# A minibinder for a tetratricopeptide repeat protein

The target was a tetratricopeptide repeat protein from Nostoc sp.

Target sequence: MQQEFDDEIAYYEKAINIYSSLNNPHQAGNSYNNLGNVYQAKQDFQNAAECYQVAYEIYSNFQDWSNASQTLGKWGRVLEAQENYAQALPIFIRGLAIGLQHYQDSIGYYINALARMLQQVGERQFQVIWREATGEECAGEVHEAIWAARDELG

Starting binder: ESAFARFRRIIAKVRDAFRDGDDLFEGIEDEMEELEDLLDALRNGDGPPDEDDPLFNMVRDSLQALRFFRDHREDGPDEEVVDEYRDFFDDLFD

The predicted pose of the binder on its target:
């Protein structure tokens, strides 16, 4: 494995420390997101997910919905790569909610991600997890879009 | 030469300037320009730059940190802030 991953990890760990000491939390969030990208490229999905979670929390606190949505999508995909569908599904539900409310360009991405989750866990488990995350069943136009997208996966 | 090797070489020059210079700001303008050129090259490569690309983000973030350091020079930045940035670039890629 190339030394480049180790150098990249070291870079962002130091950047996180610097931005934290300078009370620059948004740049620390950027550094956590980028560190997550390095771990994802290294296929270290556990560390990638942890980094993306911290980055998402920072971006959400700043109401940076574009970066929050992008990071949330990467977090969900890392959980999906670990076959952790029970944890990925609530992440993608949250991404869809952000898209509907703040960042409409991302809606299609999250519909497709939720369709993959529906295919993997089946309709019953999908609705159980959805109800746990939202308090109600997936219904209406969102339900129609997700199920249609699932049917196109073949 | 890979883009990562180019980045390492530029950062080595920044590190050397920080170790050698009494006034860091006079020593790093050329390196900041080299980072801008590298960032532009990454944007204009055969594929569009991917915001998920760690190298693109490292180049952009390093340039932003150096700009922050330069812009606070005339306000008399805290010696501790200067030392933090000096230590950051000095330790990078050891």
């Amino acid at each position: 494995m190339q030394q480049e991953f180790d150098d990249e990890i070291a870079y962002y760990e130091k950047a996180i420390n610097i931005y934290s000491s300078l009370n620059n939390p948004h740049q620390a969030g950027n550094s956590y997101n980028n560190l997550g990208n390095v771990y994802q490229a290294k296929q270290d999905f556990q560390n990638a997910a942890e980094c993306y979670q911290v980055a998402y929390e920072i971006y959400s606190n700043f109401q940076d919905w574009s970066n929050a949505s992008q990071t949330l999508g990467k977090w969900g995909r890392v959980l999906e790569a670990q076959e952790n569908y029970a944890q990925a599904l609530p992440i993608f539900i949250r991404g869809l909610a952000i898209g509907l409310q703040h960042y409409q360009d991302s809606i299609g991405y999250y519909i497709n991600a939720l369709a993959r989750m529906l295919q993997q866990v089946g309709e019953r488990q999908f609705q159980v997890i959805w109800r746990e995350a939202t308090g109600e069943e997936c219904a209406g136009e969102v339900h129609e879009a997700i199920w249609a997208a699932r049917d196109e996966l073949g | 030469e890979s883009a990562f090797a180019r980045f390492r070489r530029i950062i080595a020059k920044v590190r050397d300037a920080f170790r050698d210079g009494d006034d860091l700001f006079e020593g790093i303008e050329d390196e900041m320009e080299e980072l801008e050129d590298l960032l532009d090259a990454l944007r204009n490569g055969d594929g569009p730059p991917d915001e998920d690309d760690p190298l693109f983000n490292m180049v952009r973030d390093s340039l932003q940190a150096l700009r922050f350091f330069r812009d606070h020079r005339e306000d008399g930045p805290d010696e501790e802030v200067v030392d933090e940035y000096r230590d950051f670039f000095d330790d990078l890629f050891d």

All structures and effects on binding described here were computed rather than measured.

## The binder's loops and helices 1 and 3

The first variant, E51L+F93V, changed two loop residues of the binder. E51 had only grazed the target's N37 and Q70, while F93 had rested against its D7. The thing to know about this pair was that it weakened the predicted interaction, so the starting design remained the current lead. No reliable bound arrangement emerged. Valine may have been too small to replace the ring, but either mutation could have been responsible.

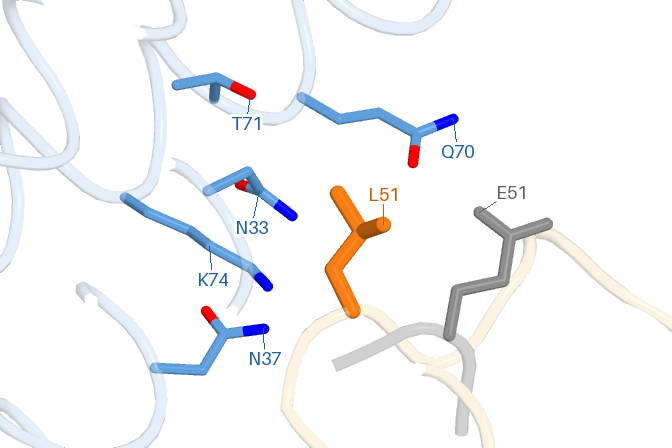
E51L near target N37, Q70 and K74, with the old side chain gray, the new one orange and target residues blue. Here and below, any dashes link polar atoms that lie close in one sampled model; the text counts only contacts that most of the models share.

F4M+D61M placed methionines in helices 1 and 3. F4 had lain against target E4, D7 and E8, whereas D61 had scarcely reached target Y11 and N34. With both introduced, predicted affinity rose sharply, and the variant became the current lead. M4 kept the same neighbours, and M61 settled against target Y11, Y12 and Y19. The binder's F7 and Y85 also gained contacts with target Y11 and I18, respectively. Exchanging a carboxylate for a flexible nonpolar chain plausibly suited the tyrosine cluster, although neither mutation was tested alone.

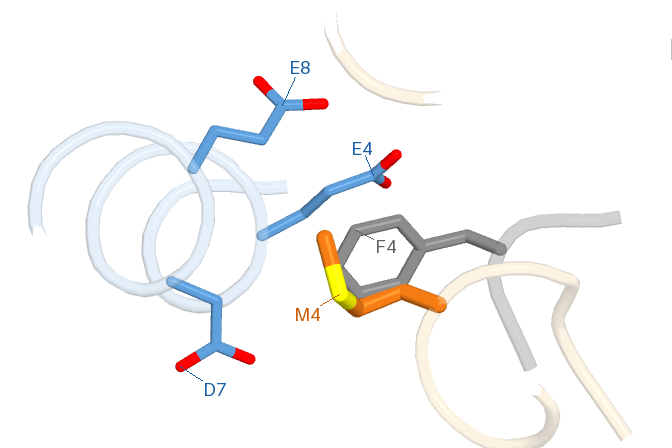
F4M beside target E4, D7 and E8.

R60A+A65I altered two helix 3 residues that had made no lasting contact with the target. With these in place, the binder was expected to bind about as well as before, and the pair was not kept. A60 stayed clear of the target and I65 only brushed its Y19, probably adding little buried surface.

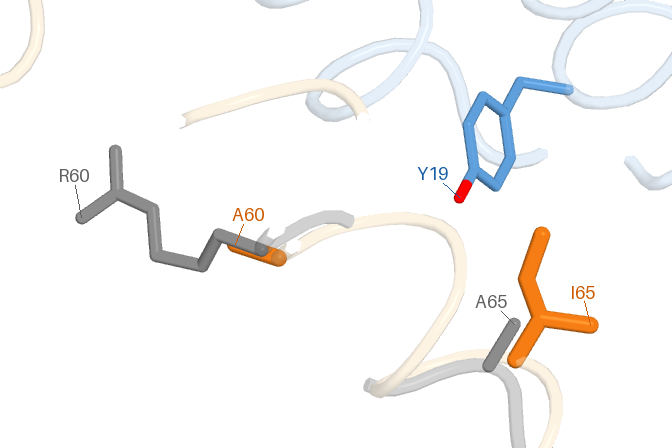
A65I and R60A, shown with target Y19.

M4K+M58E put charges in place of two methionines. M4 had touched target E4, D7 and E8. M58, in helix 3, had nestled against target E8, Y11 and Y12, with backbone hydrogen bonds to both tyrosines. The pair greatly weakened the modelled interaction and was dropped. The binder could no longer be placed with confidence. A glutamate among aromatic rings and beside target E8 would likely suffer both desolvation and repulsion, though K4 may have contributed.

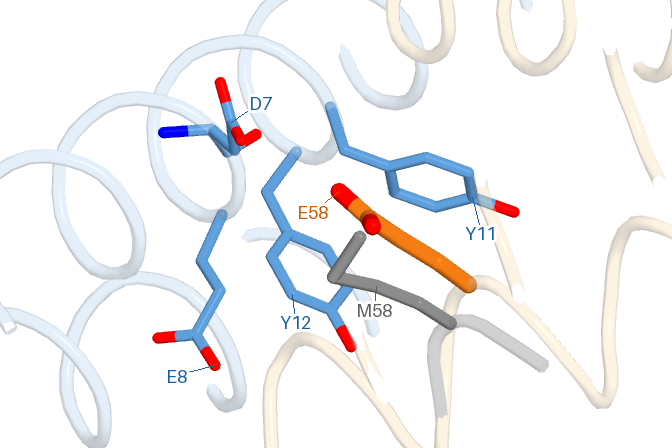
M58E laid onto the earlier design's pose, with target D7, E8, Y11 and Y12.

N57Q+A65I lengthened two helix 3 side chains. N57 had touched and hydrogen-bonded to target N34, while A65 had lacked a steady partner. With the pair introduced, computed affinity rose, and this became the current lead. Q57 lay against N34 without the hydrogen bond, and I65 again just reached target Y19. The neutral result of R60A+A65I pointed tentatively to glutamine, but the contacts did not explain the gain.

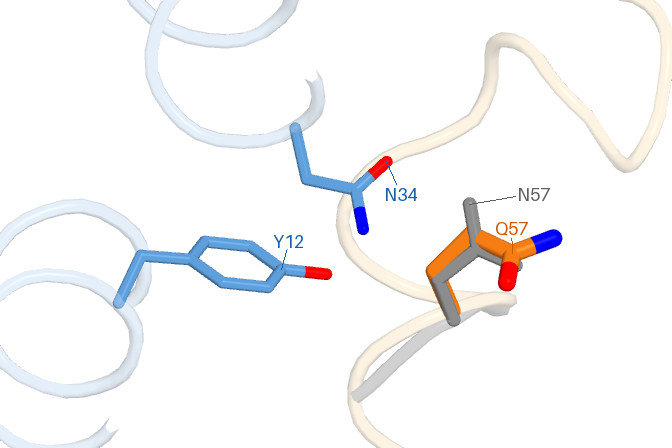
N57Q beside target Y12 and N34.

## Helix 4 and the target surface from Y11 to L22

Y85F+F88H changed two rings in helix 4. Y85 had covered target I18 and L22, and F88 had spanned target Y11, K14, A15 and I18. With both in place, the binder was predicted to bind far worse, and the current lead stood. No dependable complex was obtained. Histidine, smaller and more polar than phenylalanine, probably suited this largely nonpolar patch poorly, although the lost hydroxyl at position 85 could also have mattered.

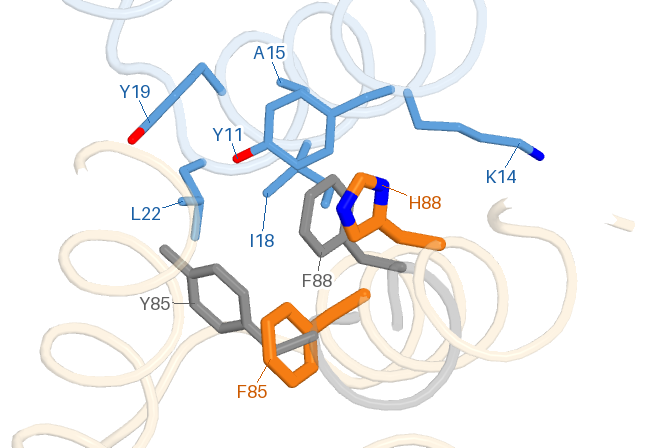
F88H and Y85F with target Y11, K14, A15, I18 and L22.

F88H+F93E paired the same histidine with a glutamate at the loop position that had contacted target D7. This combination severely weakened the predicted interaction and was set aside. The binding geometry was again uncertain. Two large losses sharing F88H cast suspicion on the histidine, but an acid placed near D7 offered a second possible cause.

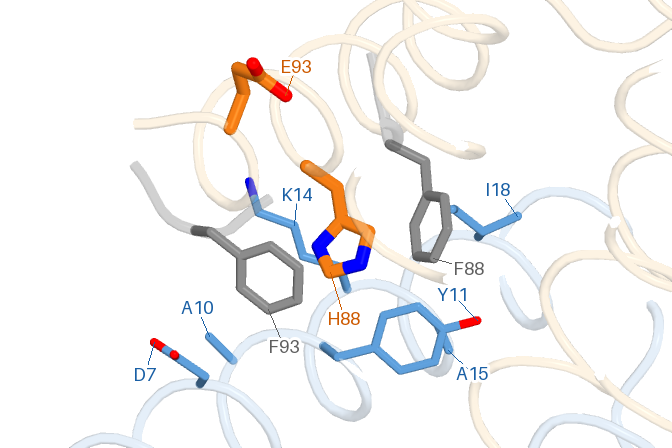
F88H and F93E with target D7, Y11, K14, A15 and I18.

S62I+E84Y replaced two hydrogen-bonding residues. S62, in helix 3, had bonded to target Y11 through both backbone and side chain. E84, in helix 4, had lain along target I18 and L22 and bonded to its S21. With these mutations, modelled affinity fell steeply, and neither was retained. No trustworthy pose remained to inspect. Isoleucine lacked the serine hydroxyl and tyrosine may have been too bulky, so either could have disrupted the fit.

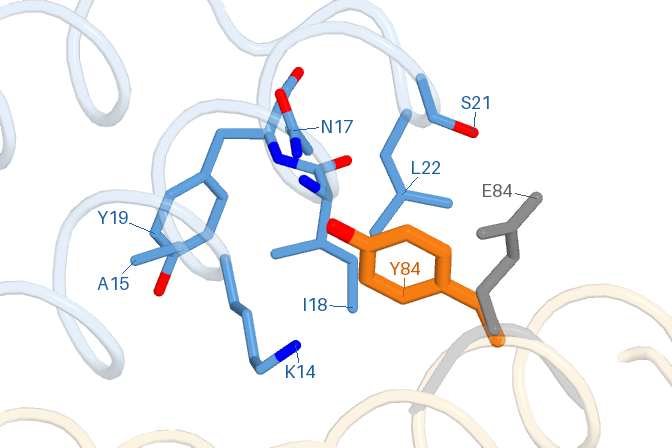
E84Y laid onto the earlier design's pose, near target I18, S21 and L22.

D20S+Y85F changed a helix 1 residue with no stable target contact and removed the hydroxyl from the ring lying on target I18 and L22. The resulting binder was expected to bind worse and was not pursued. F85 kept both partners, but other contacts shifted. The binder's P54, M61 and I65 gained packing against target E8, Y12 and I18, respectively, while M4 and R8 lost some against the target's acidic patch. The binder may have tilted slightly, though which mutation caused this was unresolved.

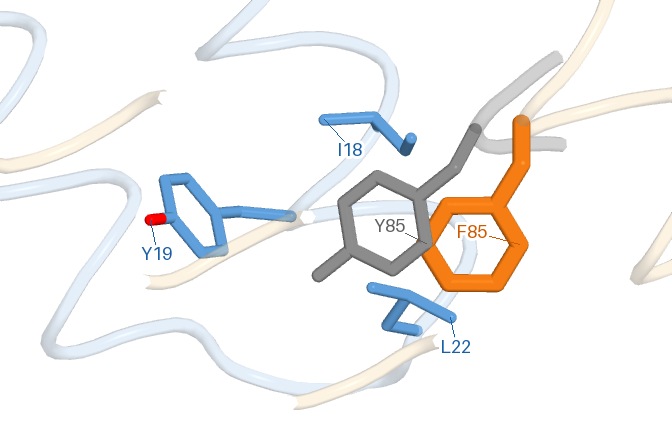
Y85F beside target I18, Y19 and L22.

In F7M+D91M, methionines replaced a helix 1 ring that had met target Y11 and a helix 4 aspartate that had touched target K14. The pair weakened the computed interaction greatly, leaving the current lead unchanged. The variant had no convincing docked position. Loss of ring-to-ring packing, or of a negative charge near the lysine, could have accounted for this.

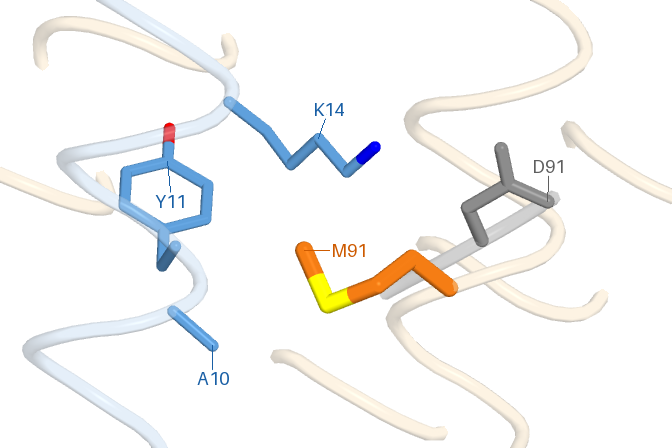
D91M near target A10, Y11 and K14.

## Salt bridges and hydrogen bonds across the interface

R8M+L92V changed the helix 1 arginine that had formed a salt bridge with target D7 and the loop leucine that had leaned on target Y11. With these introduced, predicted affinity fell, and the variant was discarded. M8 still touched D7 but could not pair with its charge, while V92 contacted target Y11 and K14. The missing salt bridge was a likely cause, though the shorter valine could have shared the blame.

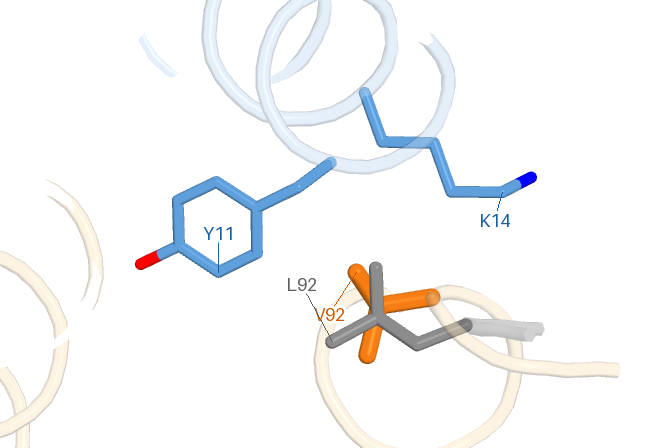
L92V beside target Y11 and K14.

R8K+S62T exchanged the same arginine, along with the serine that had hydrogen-bonded to target Y11. With both in place, the binder was predicted to bind better, and it became the current lead. K8 preserved the salt bridge to target D7, and T62 preserved the bonds to Y11. Threonine's extra methyl group may have tightened the fit, but the unchanged contacts did not reveal the source of the gain.

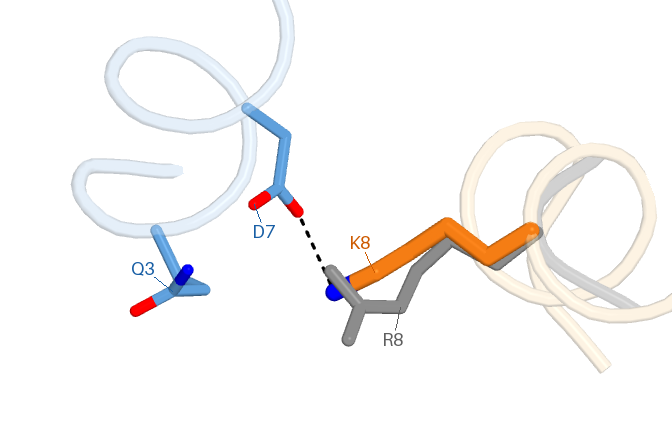
R8K beside target Q3 and D7.

D52N+P54A altered the start of helix 3 and the loop before it. D52 had formed a salt bridge with target K74. P54 had sat against target N37 and V38, with a backbone hydrogen bond to target Y12. The pair weakened the modelled interaction and was not carried forward. N52 made only a hydrogen bond to K74. A54 kept the backbone bond but touched target E8 instead of N37 and V38. Both the lost charge pairing and the lost proline packing were plausible costs.

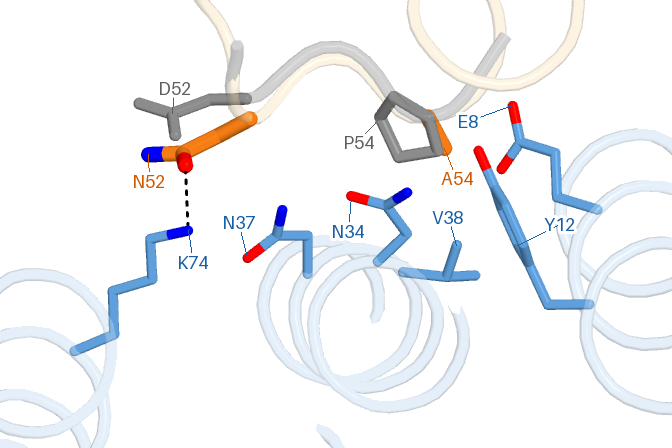
P54A and D52N with target E8, Y12, N37, V38 and K74.

Q64D+E84I changed a helix 3 glutamine that had skimmed target Q27 and the glutamate that had engaged target I18, S21 and L22. With these introduced, computed affinity held roughly steady, and the current lead was retained. D64 made no persistent contact, while I84 touched all of the glutamate's partners without its hydrogen bond. The binder's M61 gained contacts as M4 and P54 lost some. Nonpolar packing may therefore have offset the missing bond.

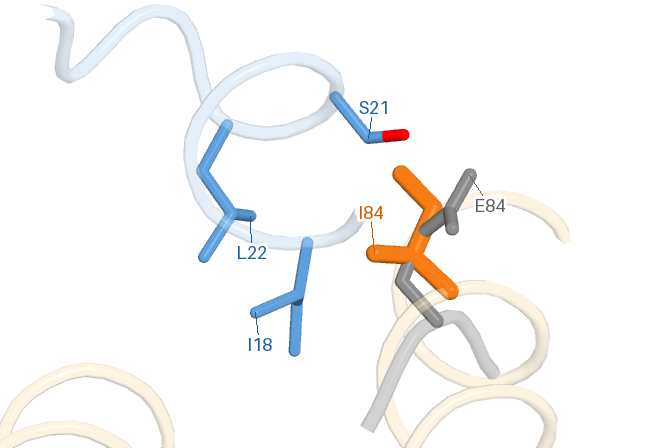
E84I against target I18, S21 and L22.

P54S+T62Q replaced the proline next to target Y12, N37 and V38 and the threonine bonded to target Y11. This binder was expected to bind worse, and the mutations were dropped. S54 hydrogen-bonded to target E8 and Y12 but left N37 and V38. Q62 kept the bonds to Y11, while the binder's M58 lost its backbone bond to Y12. As with alanine at position 54, giving up proline's packing may have hurt, although neither replacement was tested alone.

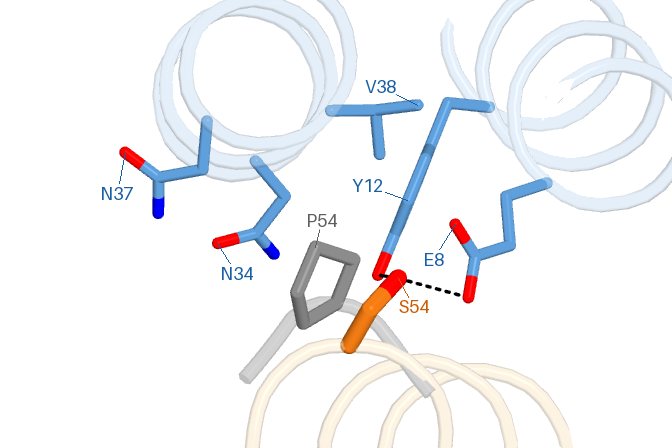
P54S with target E8, Y12, N37 and V38.

## Packing around target Y11, I18 and N34

F7N+Q57Y removed the ring that had contacted target Y11 and added one where glutamine had met target N34. The combination weakened the predicted interaction drastically and was rejected. Its bound arrangement could not be assigned reliably. Asparagine probably could not replace the aromatic packing, and tyrosine may have crowded the surface near N34.

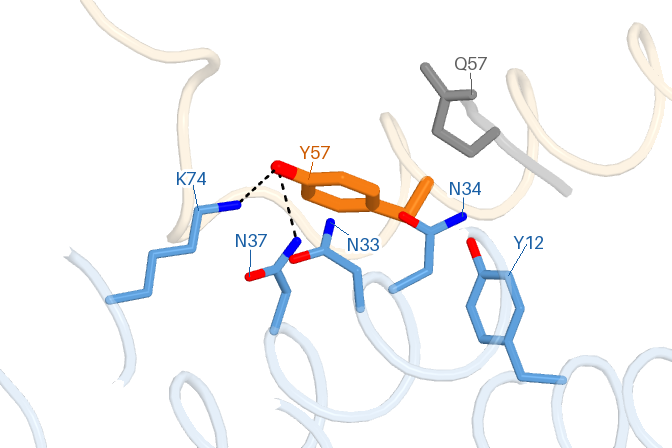
Q57Y near target Y12, N33, N34 and N37.

V81S+L92Y changed a helix 4 valine in marginal contact with target L22 and the loop leucine, which by then touched target Y11 and K14. With the pair introduced, modelled affinity fell a long way, so the current lead stood. S81 had no steady partner, and Y92 lay against target A10 and Y11. Although the binder's I65 gained packing with target Y19, M61 lost target Y11, and E84 lost target I18 and L22. The larger ring may have wedged these surfaces apart, with serine's low helix propensity another possible factor.

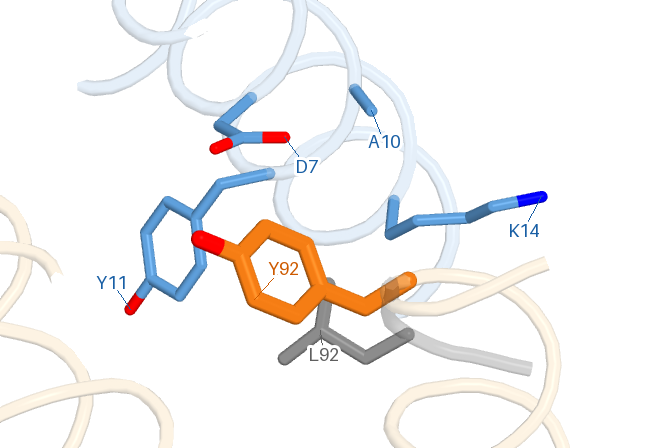
L92Y with target D7, A10, Y11 and K14.

V81I+F88Y enlarged the valine near target L22 and added a hydroxyl to the ring covering target Y11, K14, A15 and I18. With both in place, the binder was predicted to bind worse, and neither was kept. I81 still hardly reached L22, while Y88 retained only K14 and I18. The binder's T62 also lost its backbone bond to Y11, and E84 its contact with I18. Together with the histidine variants, this suggested that the site disfavored polar rings.

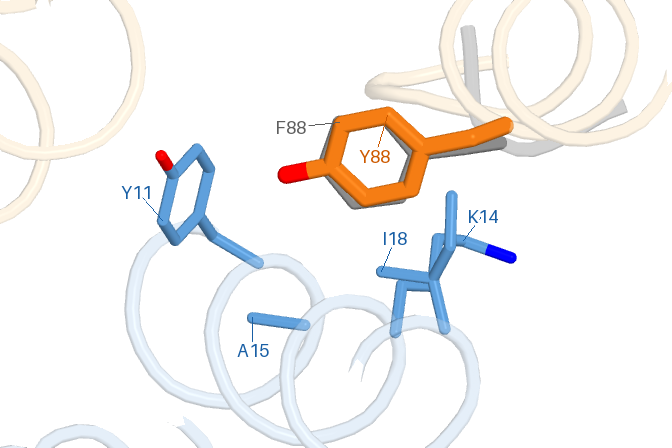
F88Y with target Y11, K14, A15 and I18.

## The interface as a whole

The best design carried F4M+R8K+N57Q+D61M+S62T+A65I. It had a confidently modelled interface and was predicted to bind far better than the starting binder.

Final binder: ESAMARFKRIIAKVRDAFRDGDDLFEGIEDEMEELEDLLDALRNGDGPPDEDDPLFQMVRMTLQILRFFRDHREDGPDEEVVDEYRDFFDDLFD

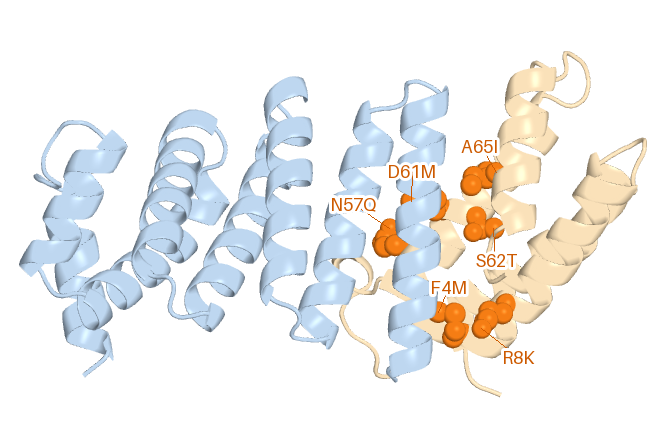
The final complex, with the target pale blue, the binder pale orange and side chains that differ from the start as orange spheres.

The predictions favored a nonpolar core around the target's Y11, Y12 and Y19, with methionines at binder positions 58 and 61, phenylalanine at 7 and leucine at 92. A small hydroxyl-bearing residue at 62 supplied hydrogen bonds to Y11. Along helix 4, they favored phenylalanine at 88 and tyrosine at 85 to cover the target's surface around I18, while position 84 accepted glutamate or isoleucine.

At the edges, the preferred binder had M4 and F93 against the target's acidic patch, a positive charge at 8 for target D7 and a negative charge at 52 for target K74. Proline at 54 met target N37 and V38, and glutamine at 57 met target N34.

Because mutations came in pairs, each single-position preference remained an inference. Within that limit, the predictions argued against charges at binder positions 4 and 58, polar rings at 88, tyrosine at 57, 84 or 92, and the loss of either salt bridge, the proline, or the rings at 7 and 93.